The target is protein TonB from Aureibacter tunicatorum.

Target sequence: MMILLGLNATFSFAQNGEKAKRKYKIRDNEKVYFRPDERPTYKDGRKAYFSELSRSLNYPIKARRFGIDGRVLVEVLLDEHGNIYGTEILEGPGYGLNEEAERVVLKIKGWLPAKENNEPVKSSIIIPVIFYLRK

Starting nanobody, numbered sequentially along the chain: QVQLVESGGGLVQAGGSLRLSCAASGFTISNLRAAWYRQAPGKEREWVAAIYSSSGFIRYADSVKGRFTISRDNAKNTVYLQMNSLKPEDTAVYYCNVRGVGSDGVRVDYWGQGTQVTVSA

Backbone model:
């Protein structure tokens, strides 16, 4: 249902002592929702997504040689159709791990778009990609 | 030392062309979001164009669409802005922006110092 979005979304941050949580950031002159009403979802569910991601990862030779493991946080930008139109690395150890995480995240299709007020919107999500060498 | 250096600005008559370059040193830009912004005197800085990394997705502000082209040469570690059909309204300092991951593993925004573009009527 409609809230008074023009004023509240724009000024709720500036006007009162109880701060409304932000739902979007402006990127390239467009709203990109990081906290939409309905989050984007993977068509086969979260468990299937991470199973496919894990199956698709290759351990970069440089990281293996130097014994580097760790977590890459990939920010994924999704359009109104669930298509990925950009990725950015928020955090990662390097040694090829950042690039490999991004490659696999871009390869995996099947996202359903986020919705705000029942309309598909551009959104961002953070995908953690874990590299672990031990055995 | 991480650095972005813009070049290619100058004075040009309306209808002319310029190509801006943004050369990166101290880090690799090939898989990072790169963008151009501009700021005219007395105005807020505005976004002009962006190129996203692996996807190759490119976005333009409406005011420059069809006239400007952003591109990247990974071998030269450089981002370009080809500006055609320039108008006096395009007069501004143009800034390069790249979003990367610093040596501590955390996201960081890199900015150049800017290059002046002046378009005379």
């Amino acid at each position: 249902m409609m809230i008074l979005l023009g004023l509240n979304a724009t000024f709720s941050f500036a006007q009162n002592g109880e701060k409304a949580k932000r739902k979007y950031k402006i990127r390239d002159n467009e709203k990109v929702y990081f906290r939409p009403d309905e989050r984007p979802t993977y068509k086969d569910g979260r468990k299937a997504y991470f199973s496919e991601l894990s199956r698709s990862l290759n351990y970069p030779i440089k990281a293996r040689r130097f014994g580097i493991d760790g977590r890459v946080l990939v920010e994924v930008l999704l359009d109104e159709h669930g298509n990925i139109y950009g990725t950015e690395i928020l955090e990662g150890p390097g040694y090829g791990l950042n690039e490999e995480a991004e490659r696999v995240v871009l390869k995996i299709k099947g996202w359903l778009p986020a919705k705000e007020n029942n309309e598909p919107v551009k959104s961002s999500i953070i995908i953690p990609v874990i590299f672990y060498l031990r055995k | 030392q991480v650095q972005l250096v813009e070049s290619g600005g100058g004075l040009v008559q309306a209808g002319g062309s310029l190509r801006l370059s943004c050369a990166a040193s101290g880090f690799t830009i090939s898989n990072l979001r790169a963008a151009w912004y501009r700021q005219a005197p007395g105005k807020e800085r505005e976004w002009v164009a962006a190129i996203y990394s692996s996807s190759g997705f490119i976005r333009y502000a409406d005011s420059v669409k069809g006239r400007f082209t952003i591109s990247r040469d990974n071998a030269k570690n450089t981002v370009y802005l080809q500006m055609n059909s320039l108008k006096p309204e395009d007069t501004a300092v143009y800034y390069c922006n790249v979003r990367g991951v610093g040596s501590d593993g955390v996201r960081v925004d890199y900015w150049g110092q800017g290059t002046q573009v002046t378009v005379s009527a």

All structures and binding effects described here are computed, not measured.

## Mutant 1: V101L

The binder's V101, in CDR3, rests against target I89. Binding is examined for V101L, and the prediction is a gain over the starting design. Leucine keeps the I89 contact, and its longer hydrophobic side chain probably fits that surface better. This mutant becomes the template.

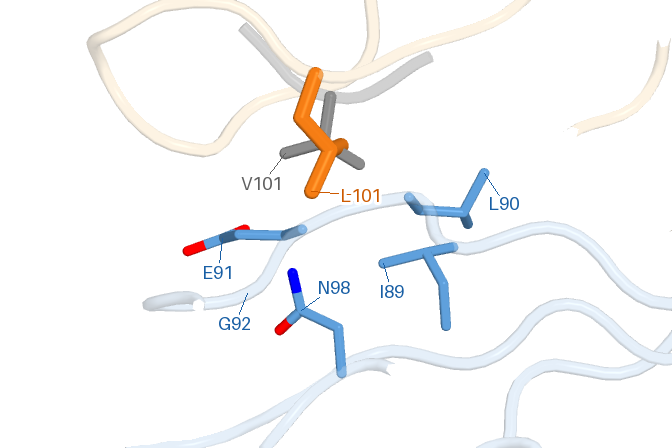
V101L near target I89, L90, E91, G92 and N98, with the old side chain gray, the new one orange and target residues blue. Throughout, dashed lines are the polar contacts of just the one model drawn; the text follows the consensus of the predictions, so the two can differ.

## Mutant 2: L101T

L101T puts a small polar residue at the same contact with target I89. Predicted affinity is diminished versus the template, which keeps leucine. Threonine only grazes target L90. Binder N31 gains a hydrogen bond to target E99, but CDR3 residues G105 and R107 lose their backbone hydrogen bonds to target G92 and L90. Leucine may help seat the whole loop.

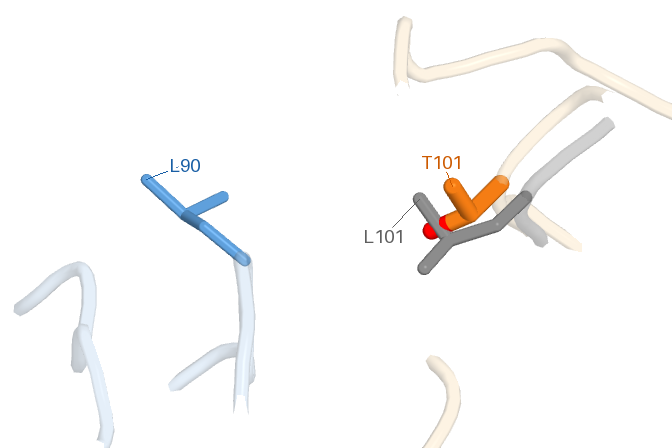
L101T beside target L90, with the old binder laid onto the new pose.

## Mutant 3: R59Y

In CDR2, R59 forms a salt bridge with target E30, touches Y85 and lies near the like-charged K122. For R59Y, the model expects binding to fall sharply, so arginine stays. No reliable pose emerges. The E30 salt bridge, which tyrosine cannot make, probably outweighs any repulsion from K122.

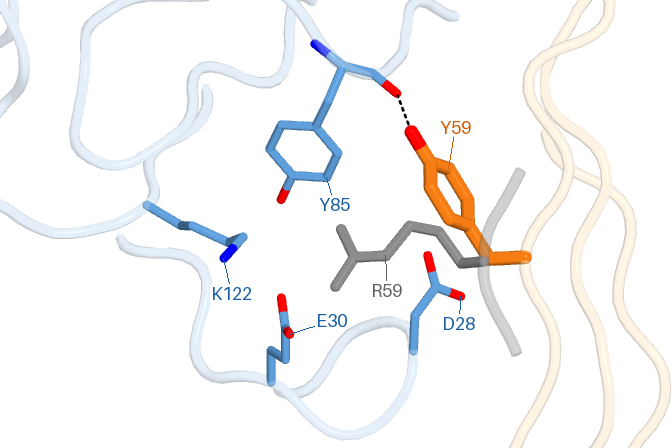
R59Y with target D28, E30, Y85 and K122.

## Mutant 4: N31D

N31, in CDR1, just brushes target E99 and E102. For the N31D variant, the computed result is a large loss relative to the template. The complex is too uncertain to assign contacts, and the mutation is dropped. An acid beside these glutamates could be repelled, though that is only an inference.

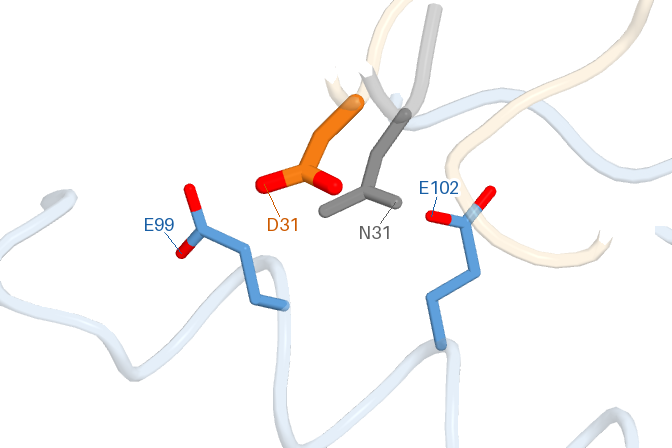
N31D with target E99 and E102.

## Mutant 5: R107H

CDR3's R107 forms salt bridges with target E75 and E88, near R27, and meets L90 through both packing and a backbone hydrogen bond. Predicted affinity for R107H is below the template's, so arginine remains. Histidine retains only a faint L90 contact, and binder G105 loses its bond to target G92. New contacts from binder N31 to target E99 and binder L101 to target L90 do not compensate. Histidine likely lacks the reach and charge these acids favor.

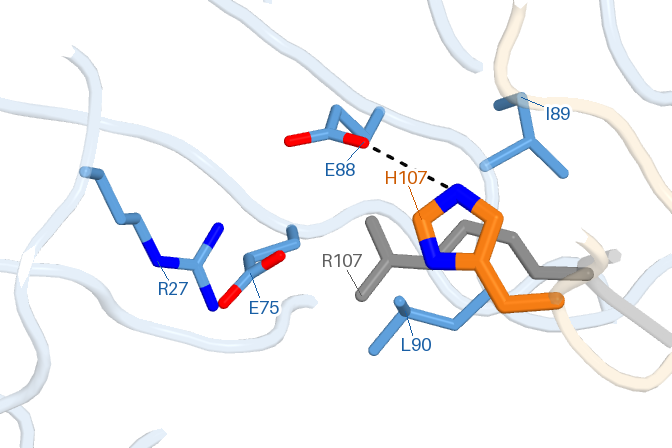
R107H with target R27, E75, E88, I89 and L90.

## Mutant 6: L101R

L101R replaces the leucine against target I89 with a long cation. The model expects binding to fall, and leucine is kept. Arginine shifts to target L90, touching it and hydrogen bonding to its backbone. Binder G105 and R107 lose their backbone bonds, and binder R33 no longer lies against target E88. As with threonine, giving up the hydrophobic I89 contact seems to unseat CDR3.

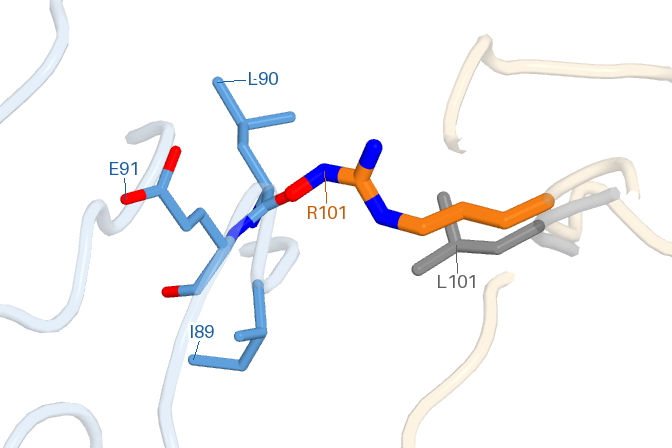
L101R near target I89, L90 and E91, with the old binder laid onto the new pose.

## Mutant 7: G105P

G105, in CDR3, makes a backbone hydrogen bond with target G92. Binding of G105P is predicted to be about level with the template, which stays unchanged. Proline, which has no backbone NH, makes no lasting target contact. The backbone bond to target L90 passes from binder R107 to binder G102, suggesting that the loop finds a comparable alternative pairing.

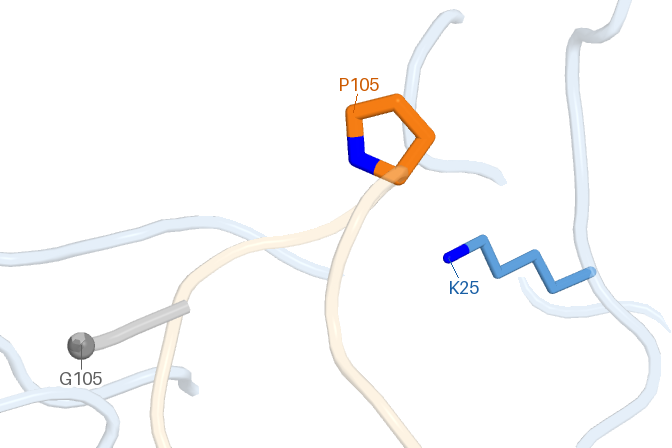
G105P near target K25, with the old binder laid onto the new pose.

## Mutant 8: N31I

N31I places a branched hydrophobe where CDR1 lightly meets target E99 and E102. Predicted affinity is greatly diminished, no dependable pose is found, and asparagine stays. Since both aspartate and isoleucine fare badly, charge repulsion cannot be the whole story. The sparse contacts of N31 do not explain this sensitivity.

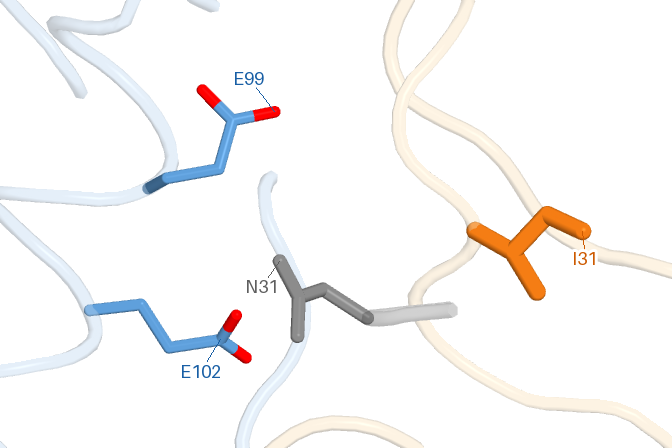
N31I near target E99 and E102, with the variant laid onto the earlier design's pose.

## Mutant 9: S55T

S55, in CDR2, has no persistent contact with the target. For S55T, the model expects binding to rise substantially. Threonine nestles against target I84 and Y85 and hydrogen bonds to the Y85 backbone. Binder S54 gains a hydrogen bond to target T87, and binder R59 settles against target E30, while binder F57 gives up target I84 and G86. The added methyl probably supplies packing that positions the hydroxyl. The template is now V101L/S55T.

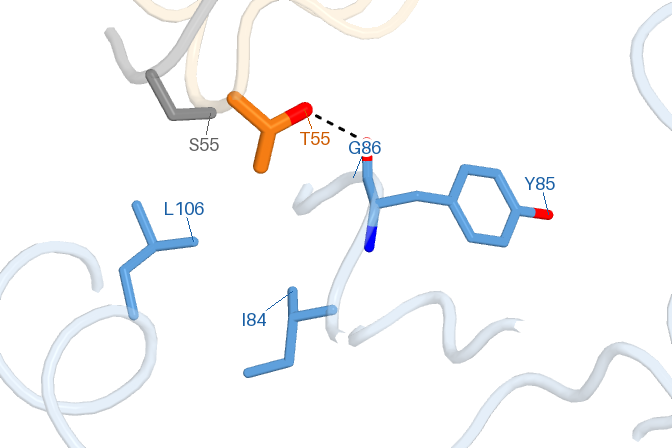
S55T with target I84, Y85, G86 and L106.

## Mutant 10: A50K

A50, in CDR2, only just reaches target D28. The computed result for A50K is a large loss relative to the template, so it is discarded. Lysine does form a salt bridge with D28, but binder R33 loses its own, and binder W47 and T55 lose hydrogen bonds to target D28 and Y85. Binder S54 and T55 pick up target E102 and L106, respectively. Lysine probably competes with R33 and shifts CDR2.

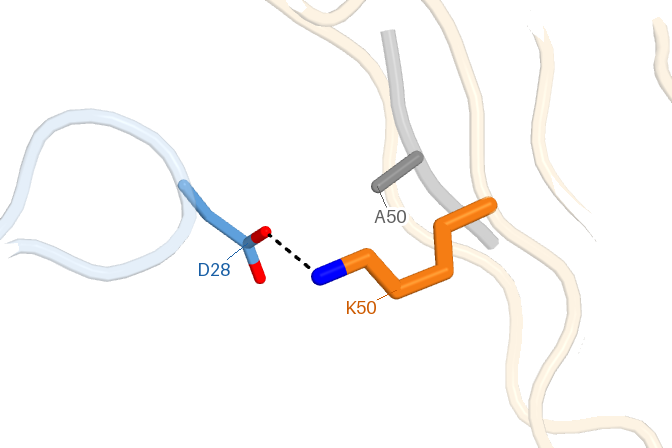
A50K with target D28.

## Mutant 11: F57K

CDR2's F57 lies against target Y85. With F57K, predicted affinity is far below the template's, and phenylalanine stays. The model cannot place the binder with confidence. A flexible, charged lysine is presumably a poor substitute for a flat ring beside this tyrosine.

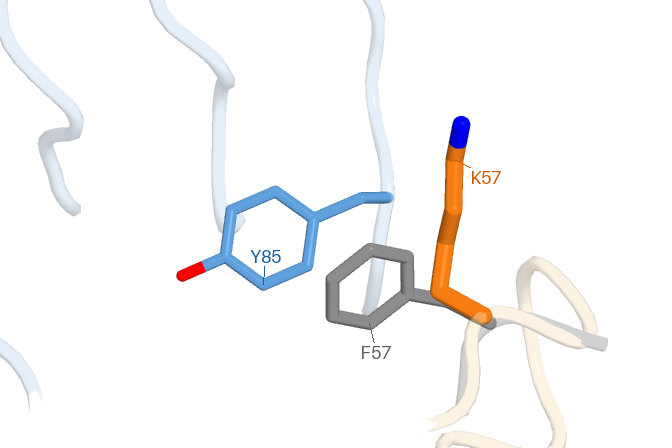
F57K near target Y85, with the variant laid onto the earlier design's pose.

## Mutant 12: Y52H

Y52, in CDR2, hydrogen bonds to target D28 and lies against D28, L77, G86 and E88. For Y52H, the model expects binding to drop steeply. No trustworthy pose results, and the template stands. Histidine's smaller, more polar ring probably cannot cover the same surface.

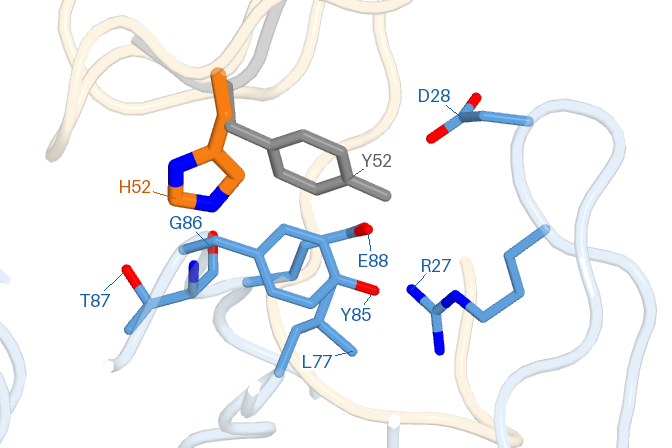
Y52H near target D28, L77, G86 and E88, with the variant laid onto the earlier design's pose.

## Mutant 13: Y52N

Y52N swaps the same ring, spanning target D28, L77, G86 and E88, for a short amide. The prediction is a large loss, with the pose unresolved, so tyrosine stays. Both replacements can hydrogen bond, which suggests that tyrosine's size and reach matter here.

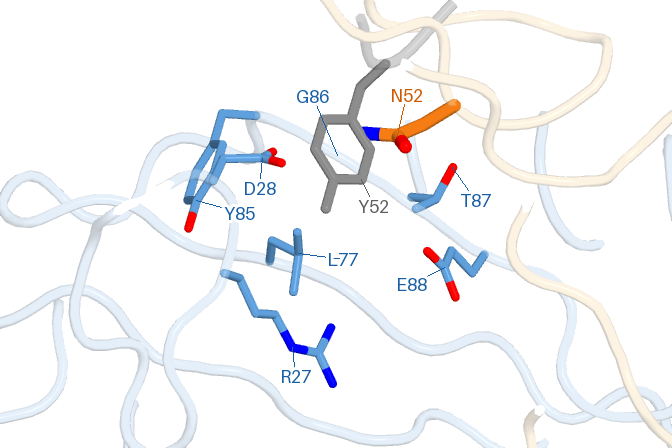
Y52N with target D28, L77, G86 and E88.

## Mutant 14: R33N

CDR1's R33 forms a salt bridge with target D28 and leans on E88. Predicted affinity for R33N is severely diminished, and arginine is retained. The model settles on no clear complex. Short, neutral asparagine likely leaves this acidic patch without an important countercharge.

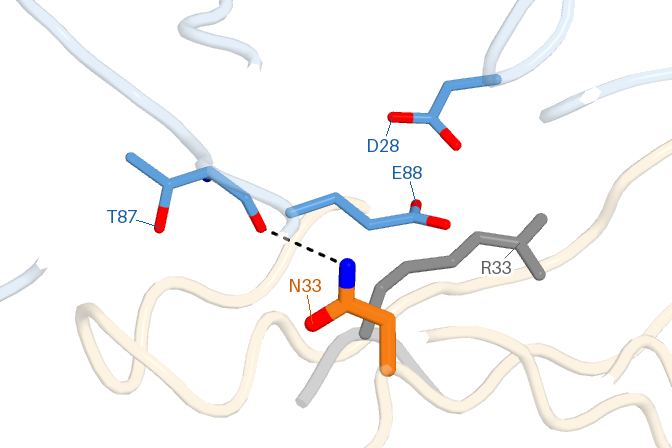
R33N with target D28, T87 and E88.

## Mutant 15: R59Y

R59Y is tried on the template containing T55, where R59 hydrogen bonds to the target's D28 backbone and meets E30 through packing and a salt bridge. The model expects binding to fall sharply, again without a credible pose, so arginine stays. The same result in both backgrounds supports a need for positive charge facing E30.

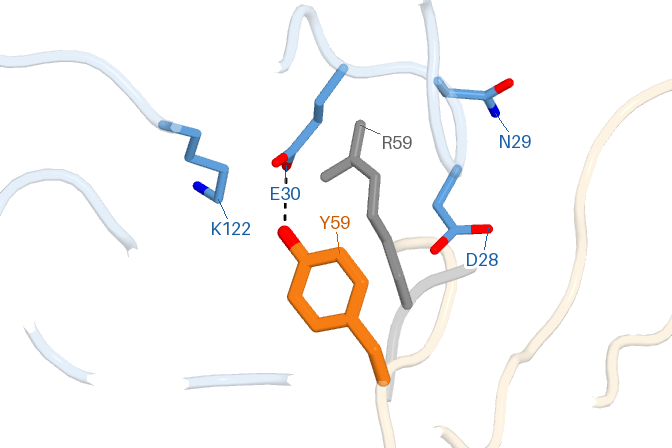
R59Y with target D28, N29, E30 and K122.

## Mutant 16: R99Y

R99, in CDR3, forms a salt bridge with target E88 despite the nearby positive charge of target R27. For R99Y, the computed result is a large loss, and the template is unchanged. Tyrosine touches E88 but cannot pair with its charge. Binder N31 gains a hydrogen bond to target E99, as do binder S53 and S54 to target E102. However, S54 leaves target T87 and binder T55 leaves target Y85, suggesting that the binder slips without the salt bridge.

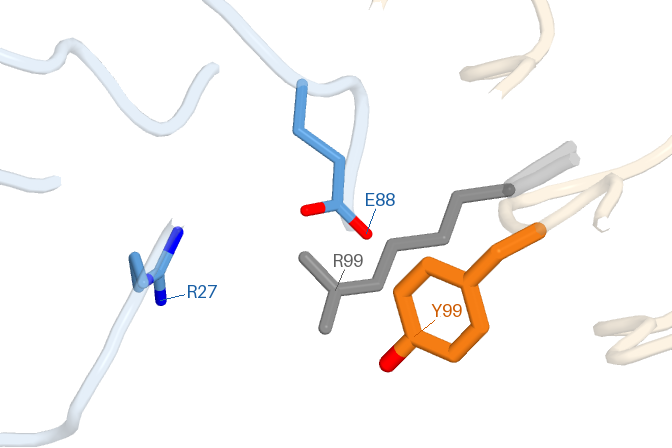
R99Y with target R27 and E88.

## Mutant 17: A50L

A50L enlarges the CDR2 alanine that grazes target D28, without adding charge. Predicted affinity is improved over the template, and the mutation is carried forward. Leucine fits against D28, whose hydrogen bonds with binder W47 and Y52 give way to one with framework Y37. Y52 now hydrogen bonds to target E88 and touches Y85. Unlike lysine, leucine apparently fills the space while sparing the R33 salt bridge.

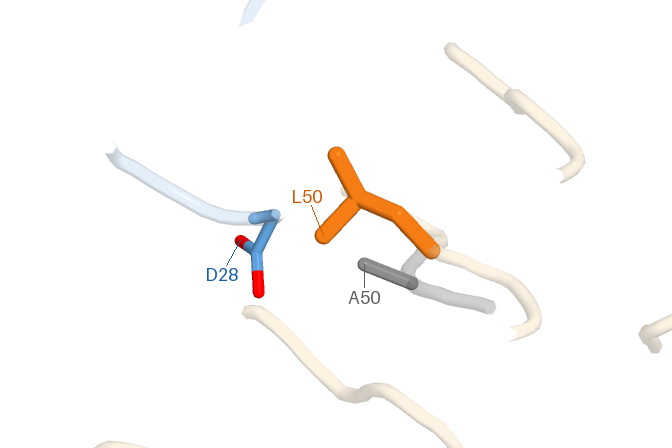
A50L with target D28.

## The final design and the target's preferences

The best design is A50L/S55T/V101L, with a confidently modelled interface and predicted binding far better than at the start.

Final sequence: QVQLVESGGGLVQAGGSLRLSCAASGFTISNLRAAWYRQAPGKEREWVALIYSSTGFIRYADSVKGRFTISRDNAKNTVYLQMNSLKPEDTAVYYCNVRGLGSDGVRVDYWGQGTQVTVSA

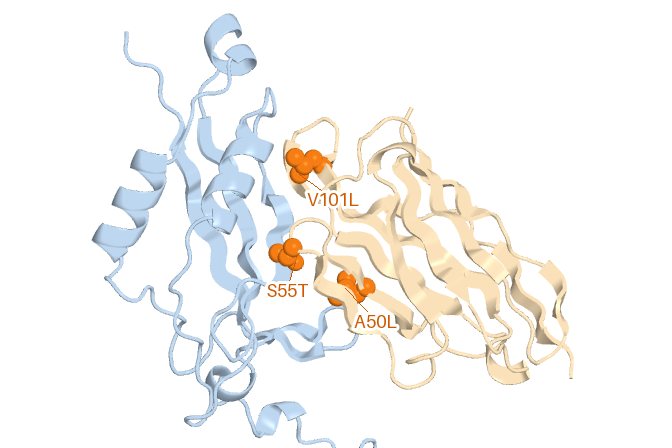
The final complex, with the target pale blue, the binder pale orange and side chains that differ from the start as orange spheres.

The predictions favor long, positive side chains facing the target's acids: binder R33 at D28, R59 at E30, R99 at E88, and R107 at E75 and E88. They also favor aromatic rings in CDR2, with Y52 across target L77 and the Y85 to E88 stretch, and F57 against target Y85.

The predicted gains come from modest, uncharged enlargements. Binder position 55 prefers threonine against target I84 and Y85, giving the largest improvement. Positions 50 and 101 prefer leucine, against target D28 and I89 respectively. Position 105 tolerates proline without benefit.

The predictions argue against removing those arginines or rings, placing polar residues at binder position 101, or adding a competing cation at position 50, even one that forms a salt bridge. Binder N31 is also best left as asparagine, although it contacts the target only lightly.